Researcher: What surface does the binder cover? The target is a DUF1569 domain-containing protein from Salibacter, and the binder is a 67-residue minibinder.

Target: MTVDIHNKRKKAIDQLRSLSESAKPVFGIMTPQHMIEHLGETIIMSNGKVELPLMVEESNARATKEKIIDGEAPIPKGVVQPGSDRKLKELRFKSLKEAIDKLEKGLEAFDDYFINNPNSKPMHPIMGNLNHSEWIVFHNKHFKHHFEQFELLK

Starting binder: SEEEAMEKTLEKYRSFDKEEKYIFFSLVRTMMKEAGAFGPKDINKGALELAEIVKEDVEKLKEEEKQ

This is the structural model for those sequences.
């Protein structure tokens, strides 16, 4: 099963709305609401609201983009590293429903941004500048990664 | 240049309202962790400096809210 946030957005959002607030991730420590707020923040990098700089060497960003955007590699599942911060972030919204509503609005803003800026290439801090279709590939893979985290793919 | 990109980023950050600053910092934290999955030495020195500046600013904003 695939995730298509561009052509099958309603299906993806409906699957998220099926989550219980108490659902447990099969990897990592996120609750459903933490995961959804994380997805929403990542959309914000691509919808003109907040712009981050490239954070890695350009040649490394190019290699990562080739594997994940141009190629078939999935988003890596996290590996616990010594000394890494494992705290959950504070939640921004009062409920899971509100978080999903905000994510849906963020996706609408993503669409509107590229309607008004069709040649824009917003910066992905790890993969470099991505155009509209490349951001859709990233978001599809990123949503799929977290759908797997909560067993939303069959 | 990289220095010019970081300076422009910081200028833009300073123009953000409080909610935007919190989102920006949250994203910086997330991207620093995800970049770490590829190795800590991959992160730009400028990005490390930016992250520290933003972290200190956000911590001050949060402290002021608790007054």
């Amino acid at each position: 099963m695939t995730v298509d946030i561009h052509n099958k957005r309603k299906k993806a959002i409906d699957q998220l709305r099926s989550l219980s607030e108490s659902a447990k991730p099969v990897f990592g420590i996120m609750t459903p609401q933490h995961m959804i707020e994380h997805l929403g923040e990542t959309i914000i990098m691509s919808n003109g609201k907040v712009e981050l700089p490239l954070m890695v060497e350009e040649s490394n960003a190019r290699a990562t983009k080739e594997k994940i955007i141009d190629g078939e590699a999935p988003i890596p599942k996290g590996v616990v590293q010594p000394g890494s911060d494992r705290k959950l972030k504070e939640l921004r919204f009062k409920s899971l429903k509100e978080a999903i509503d905000k994510l849906e609005k963020g996706l609408e803003a993503f669409d509107d941004y590229f309607i008004n800026n069709p040649n824009s290439k917003p910066m992905h801090p790890i993969m470099g500048n991505l155009n509209h279709s490349e951001w859709i590939v990233f978001h599809n893979k990123h949503f799929k990664h977290h759908f797997e985290q909560f067993e939303l793919l069959k | 240049s990289e220095e010019e990109a970081m300076e422009k980023t910081l200028e833009k950050y300073r123009s953000f309202d409080k909610e935007e600053k919190y989102i920006f910092f949250s994203l910086v934290r997330t991207m620093m962790k995800e970049a770490g999955a590829f190795g800590p030495k991959d992160i730009n020195k400028g990005a490390l400096e930016l992250a520290e500046i933003v972290k200190e600013d956000v911590e001050k904003l949060k402290e002021e809210e608790k007054q």

Modeller: It covers a largely nonpolar target loop from Val50 to Met55 and a patch around Met45 and Ile126, bordered by charged Glu41, Lys89 and Arg92. Every structure and binding verdict here comes from computation, not experiment.

Researcher: Take R29Q+K33E. In the binder's second helix, Arg29 grazes the target's Lys89, and Lys33 hydrogen-bonds to the backbone of its Asp85.

Modeller: The variant ranks about the same, so the start remains the parent, the best design so far. Gln29 still grazes Lys89, and Glu33 forms a salt bridge with the target's Arg86, perhaps an even trade.

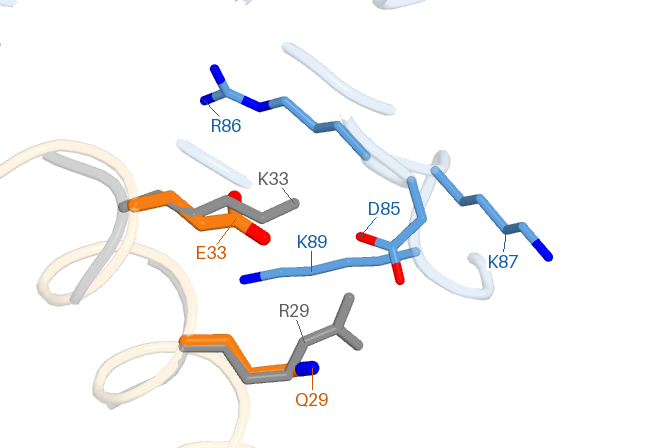
R29Q and K33E near the target's Asp85, Arg86 and Lys89, with old side chains gray, new ones orange and target residues blue. Each close-up shows one of several predicted models, with close polar atoms joined by dashes; a bond that most other predictions lack is treated as absent in the text.

Researcher: And R29E+K41G? The binder's loop residue Lys41 has no steady partner.

Modeller: Predicted affinity increases, making this the parent. Glu29 holds no lasting contact and Gly41 only brushes the target's Asn60, so contacts don't explain the gain.

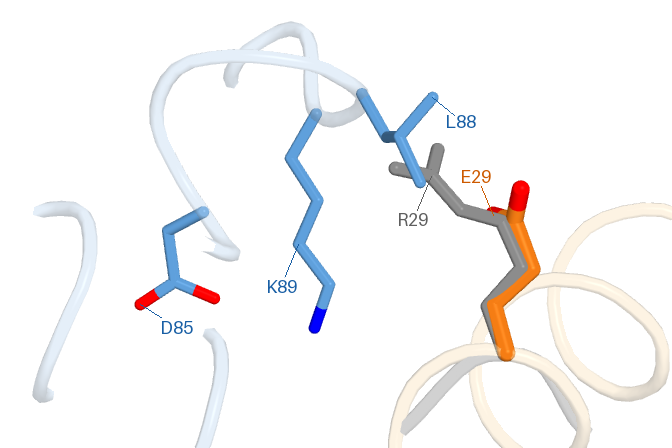
R29E near the target's Asp85, Leu88 and Lys89.

Researcher: What about M6F+A37P? Met6, in the first helix, rests on the target's Pro53, and Ala37 skims its Pro76.

Modeller: The modelled interaction gets weaker, and both are dropped. Phe6 keeps Pro53 and Pro37 meets the target's Val79, but proline may strain the second helix.

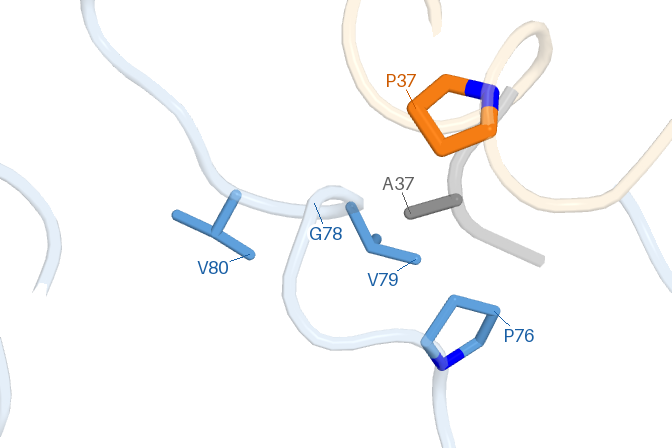
A37P near the target's Pro76 and Val79.

Researcher: How does E20W+E29Y+K33W fare? Glu20 lightly touches the target's Lys49 and Val50, while Glu29 and Lys33 now lack steady partners.

Modeller: It ranks worse and is discarded. Trp20 lies against the target's Ile44, Lys49 and Val50, and Trp33 against its Ser84 and Arg86; Tyr29 finds nothing. The binder's Met6, Phe16 and Ile23 lose contacts, suggesting that the added bulk displaces existing packing.

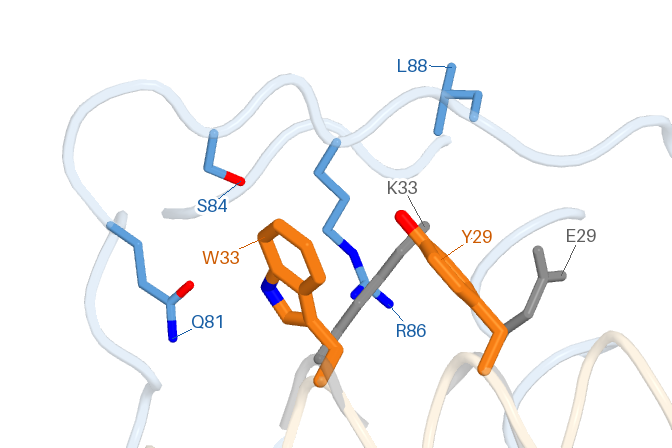
K33W and E29Y near the target's Gln81, Ser84 and Arg86.

Researcher: Consider F16G+A35L+F38H. Loop residue Phe16 sits on the target's Val50, Ala35 grazes its Ile126, and Phe38 contacts its Ile75, Ile126 and Met127.

Modeller: The set is predicted to be harmless, and the parent stays. Gly16 loses Val50 and His38 shifts to the target's Pro76, but Leu35 covers its Val56 and Ile126, possibly compensating.

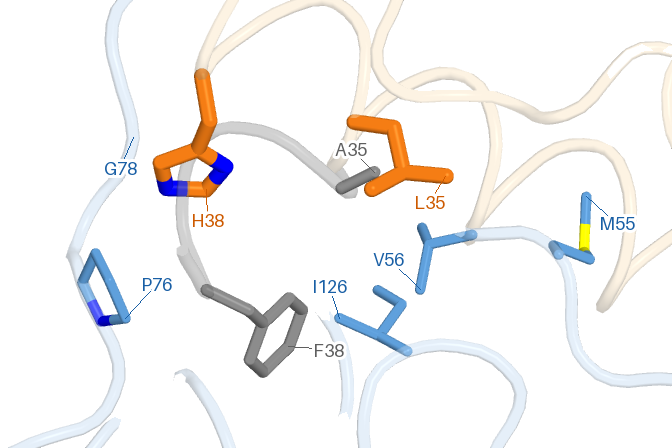
F38H and A35L near the target's Val56, Pro76 and Ile126, with the old binder laid onto the new pose.

Researcher: What of V28F+E29F+A47F? Val28 contacts the target's Leu52, Glu29 is free, and Ala47, in the third helix, meets the target's Met55.

Modeller: They are predicted to destabilize the complex and aren't kept. Phe28 and Phe47 both press on Met55, while Phe29 has no partner. The binder's Asn44 loses hydrogen bonds to the target's backbone, so the rings may crowd that loop.

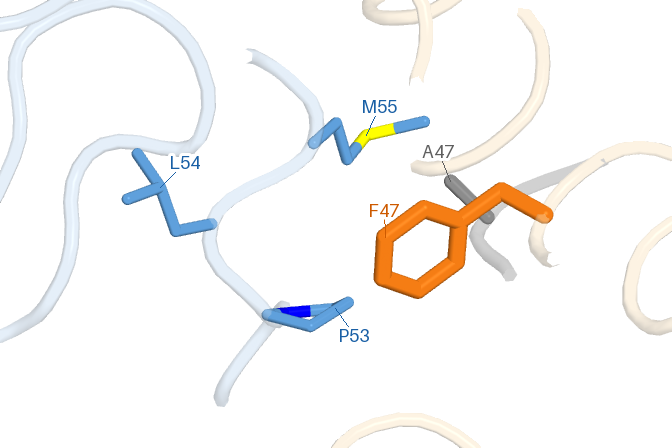
A47F beside the target's Pro53, Leu54 and Met55.

Researcher: And S26A+A35Q+D42Q? Ser26 hydrogen-bonds to the target's Glu41, Ala35 borders its Ile126, and loop residue Asp42 brushes its Met55 and Val56.

Modeller: Predicted affinity decreases, so the parent stands. Ala26 bonds to the target's Lys89 through its backbone but has no hydroxyl for Glu41. Gln35 puts a polar amide against Val56 and Ile126, and Gln42 stays marginal. The lost bond or the misplaced amide could be responsible.

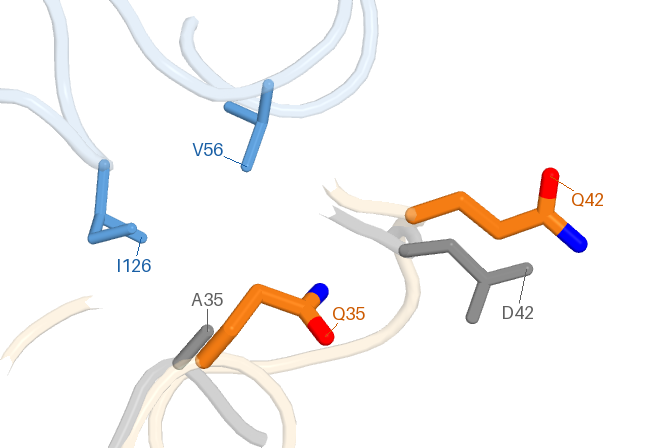
D42Q and A35Q with the target's Val56 and Ile126.

Researcher: Then E2L+A35N+I43G? Glu2 has no steady contact, Ala35 skims the target's Ile126, and loop residue Ile43 leans on its Met55.

Modeller: This ranks far worse and is set aside. Leu2 hardly reaches the target, Asn35 meets its nonpolar Val56 and Ile126, and Gly43 gives up Met55. Lost packing, a looser loop and another amide at 35 may all contribute.

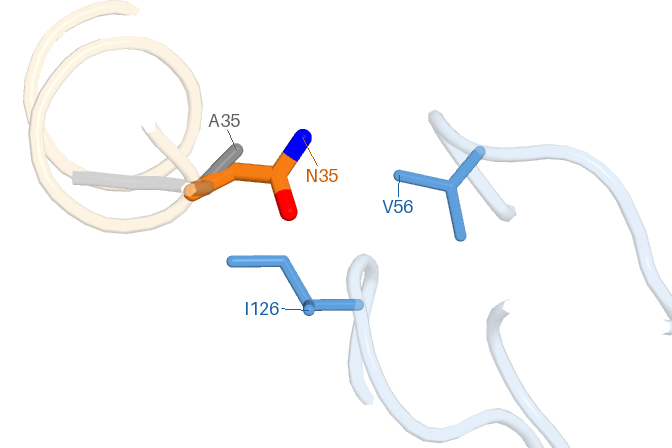
A35N beside the target's Val56 and Ile126.

Researcher: What happens with P40A+N44L, in the same binder loop? Pro40 grazes the target's Asn60 and Thr64; Asn44 lies on its Met55 and hydrogen-bonds to the Leu54 and Met55 backbone.

Modeller: The modelled interaction gets stronger, and this becomes the parent. Ala40 contacts the target's Val56 and makes a backbone hydrogen bond to Asn60. Leu44 keeps the backbone pairing with Met55 and covers the target's Met55, Val56 and Glu57. Broader packing plausibly outweighs the lost side-chain bonds.

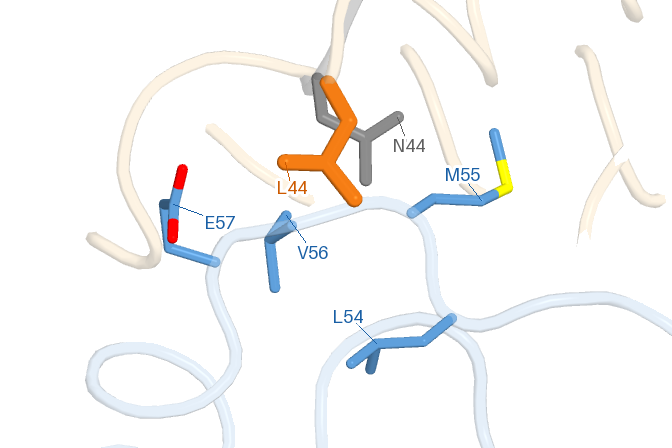
N44L along the target's Leu54, Met55, Val56 and Glu57.

Researcher: How about F16L+T30S+A35S? Phe16 rests on the target's Val50, Thr30 hydrogen-bonds to its Lys89, and Ala35 now sits against its Ile126.

Modeller: The variant ranks far worse and is dropped. Its placement is too uncertain to read contacts from. Position 35 has again turned polar, but the other substitutions could matter too.

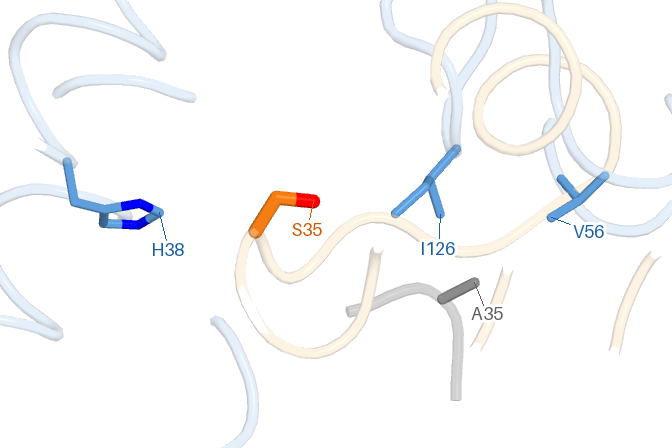
A35S near the target's His38, Val56 and Ile126, with the variant laid onto the parent's pose.

Researcher: And E20N+L44F? Glu20 lies against the target's Lys49, and Leu44 along its Met55 to Glu57.

Modeller: Predicted affinity is essentially unchanged, as is the parent. Asn20 adds the target's Val50 and Phe44 its Leu54, but the binder's Met32 loses Met55, perhaps cancelling the gains.

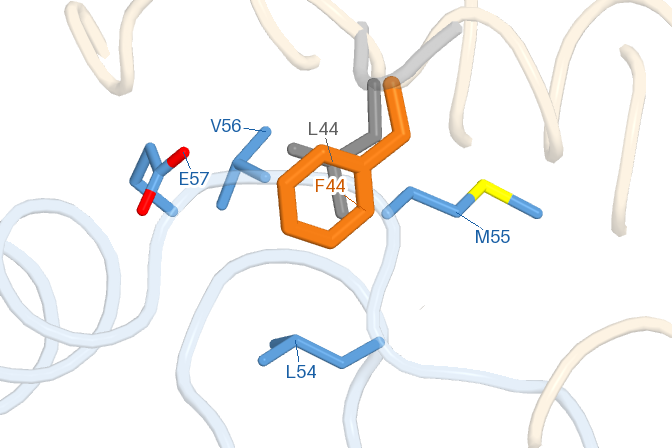
L44F along the target's Leu54, Met55, Val56 and Glu57.

Researcher: What about E19A+E20F? Glu19 forms a salt bridge with the target's Arg92, and Glu20 contacts its Lys49.

Modeller: The pair is predicted to be very harmful and isn't kept. No reliable binding arrangement emerges. Removing both acids beside these basic residues, or adding a ring at 20, might be the cause.

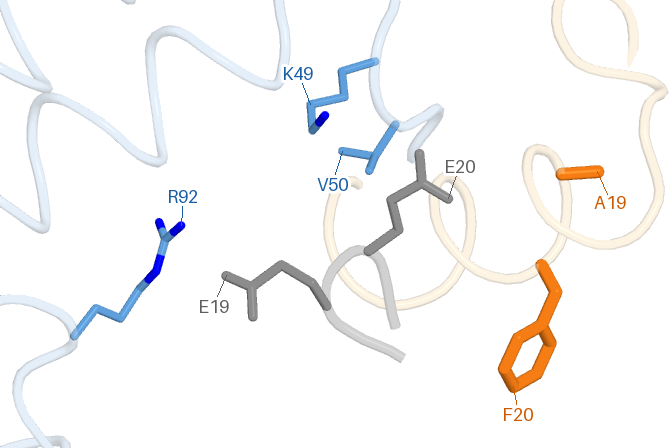
E19A and E20F near the target's Lys49, Val50 and Arg92, with the variant laid onto the parent's pose.

Researcher: Take E19Q+V28I. Glu19 pairs with the target's Arg92, and Val28 touches its Leu52.

Modeller: It ranks level with the parent, which stays. Gln19 loses the salt bridge, while Ile28 spans the target's Leu52, Pro53 and Met55. Either the bridge is dispensable or the packing offsets it.

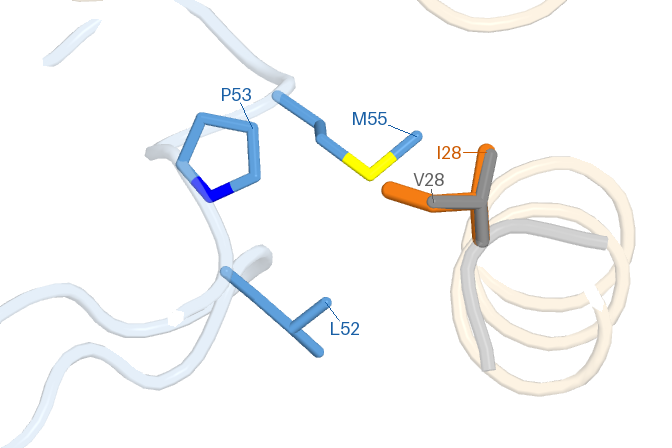
V28I beside the target's Leu52, Pro53 and Met55.

Researcher: And E20D+A40S? Glu20 contacts the target's Lys49; Ala40 contacts its Val56 and Asn60.

Modeller: The modelled interaction holds steady, so neither is adopted. Asp20 forms a salt bridge with Lys49, and Ser40 adds a hydrogen bond to the target's Thr64. Such bonds may only repay the cost of shedding water.

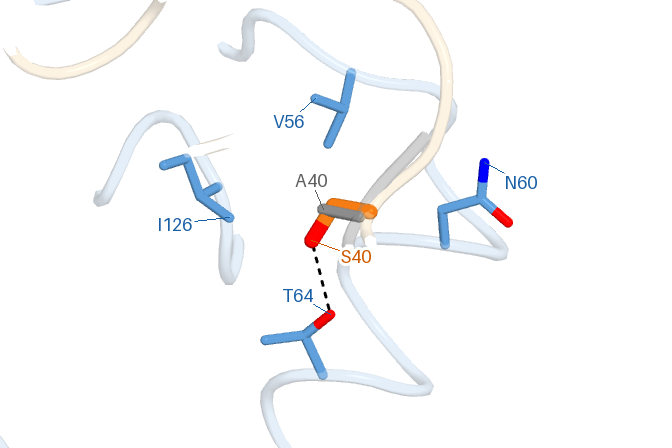
A40S near the target's Val56, Asn60 and Thr64.

Researcher: How does F16Y+V28M+F38L do? Phe16 meets the target's Val50, Val28 its Leu52, and Phe38 its Thr64, Ile68, Ile75, Pro76, Ile126 and Met127.

Modeller: The set is predicted to stabilize the complex and becomes the parent. Tyr16 keeps Val50 and hydrogen-bonds to the backbone of the target's Glu51. Met28 reaches its Leu52 and Met55, while Leu38 retains just Pro76 and Ile126. The new bond and methionine's flexible fit may help, though no substitution is isolated.

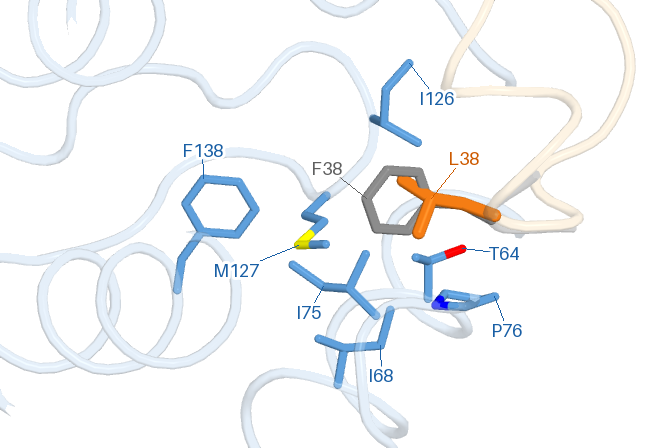
F38L among the target's Thr64, Ile68, Ile75, Pro76, Ile126 and Met127.

Researcher: What of E29L+M32I? Glu29 brushes the target's Lys89, and Met32 rests on its Met55.

Modeller: They are predicted to be neutral and aren't carried forward. Leu29 has no steady partner and Ile32 keeps Met55, so little seems to change.

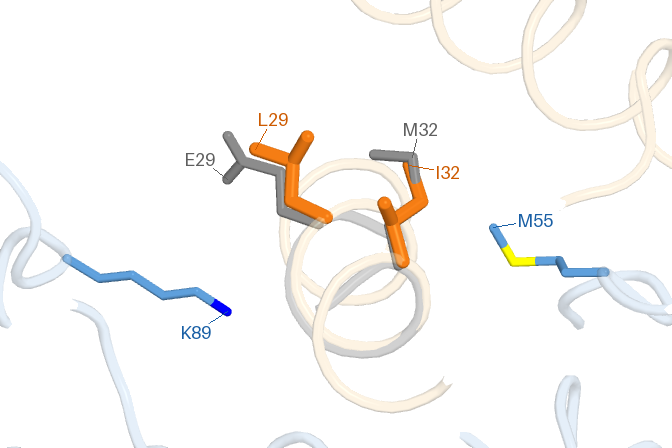
M32I and E29L near the target's Met55 and Lys89.

Researcher: Which design is best overall?

Modeller: The one carrying R29E+K41G, P40A+N44L and F16Y+V28M+F38L. It ranks far better than the start, with a confidently predicted interface.

Its sequence: SEEEAMEKTLEKYRSYDKEEKYIFFSLMETMMKEAGALGAGDILKGALELAEIVKEDVEKLKEEEKQ

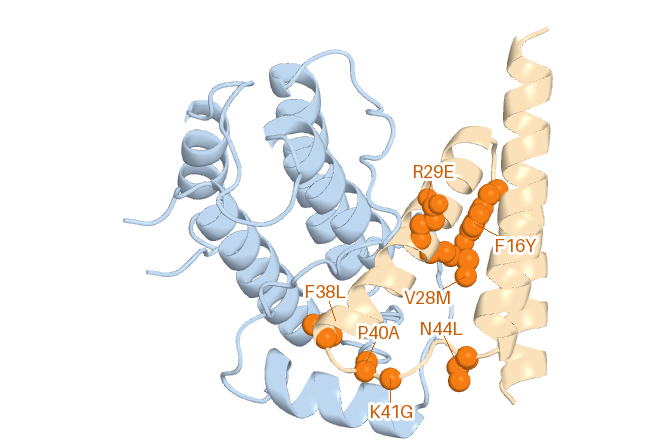
The final complex, with the target pale blue, the binder pale orange and side chains that differ from the start as orange spheres.

Researcher: So what does this target want?

Modeller: The predictions favor nonpolar cover of its Val50 to Val56 loop, supplied by the binder's Met6, Phe24, Leu27, Met28, Met32, Ala40 and Leu44, with Leu44 also pairing with the Met55 backbone. The binder's Met31, Ala35 and Leu38 cover the target's Ile126. Around this core, the best design bonds Tyr16 to the backbone of the target's Glu51, Ser26 to its Glu41, and Ser26 and Thr30 to its Lys89, while Glu19 and Glu20 pair with its Arg92 and Lys49.

They disfavor polar side chains at binder position 35, large rings at 20 or at 28 and 47 together, proline at 37 and glycine at 43. Because substitutions always come in groups, each of these is an inference, and extra contacts alone don't guarantee higher predicted affinity.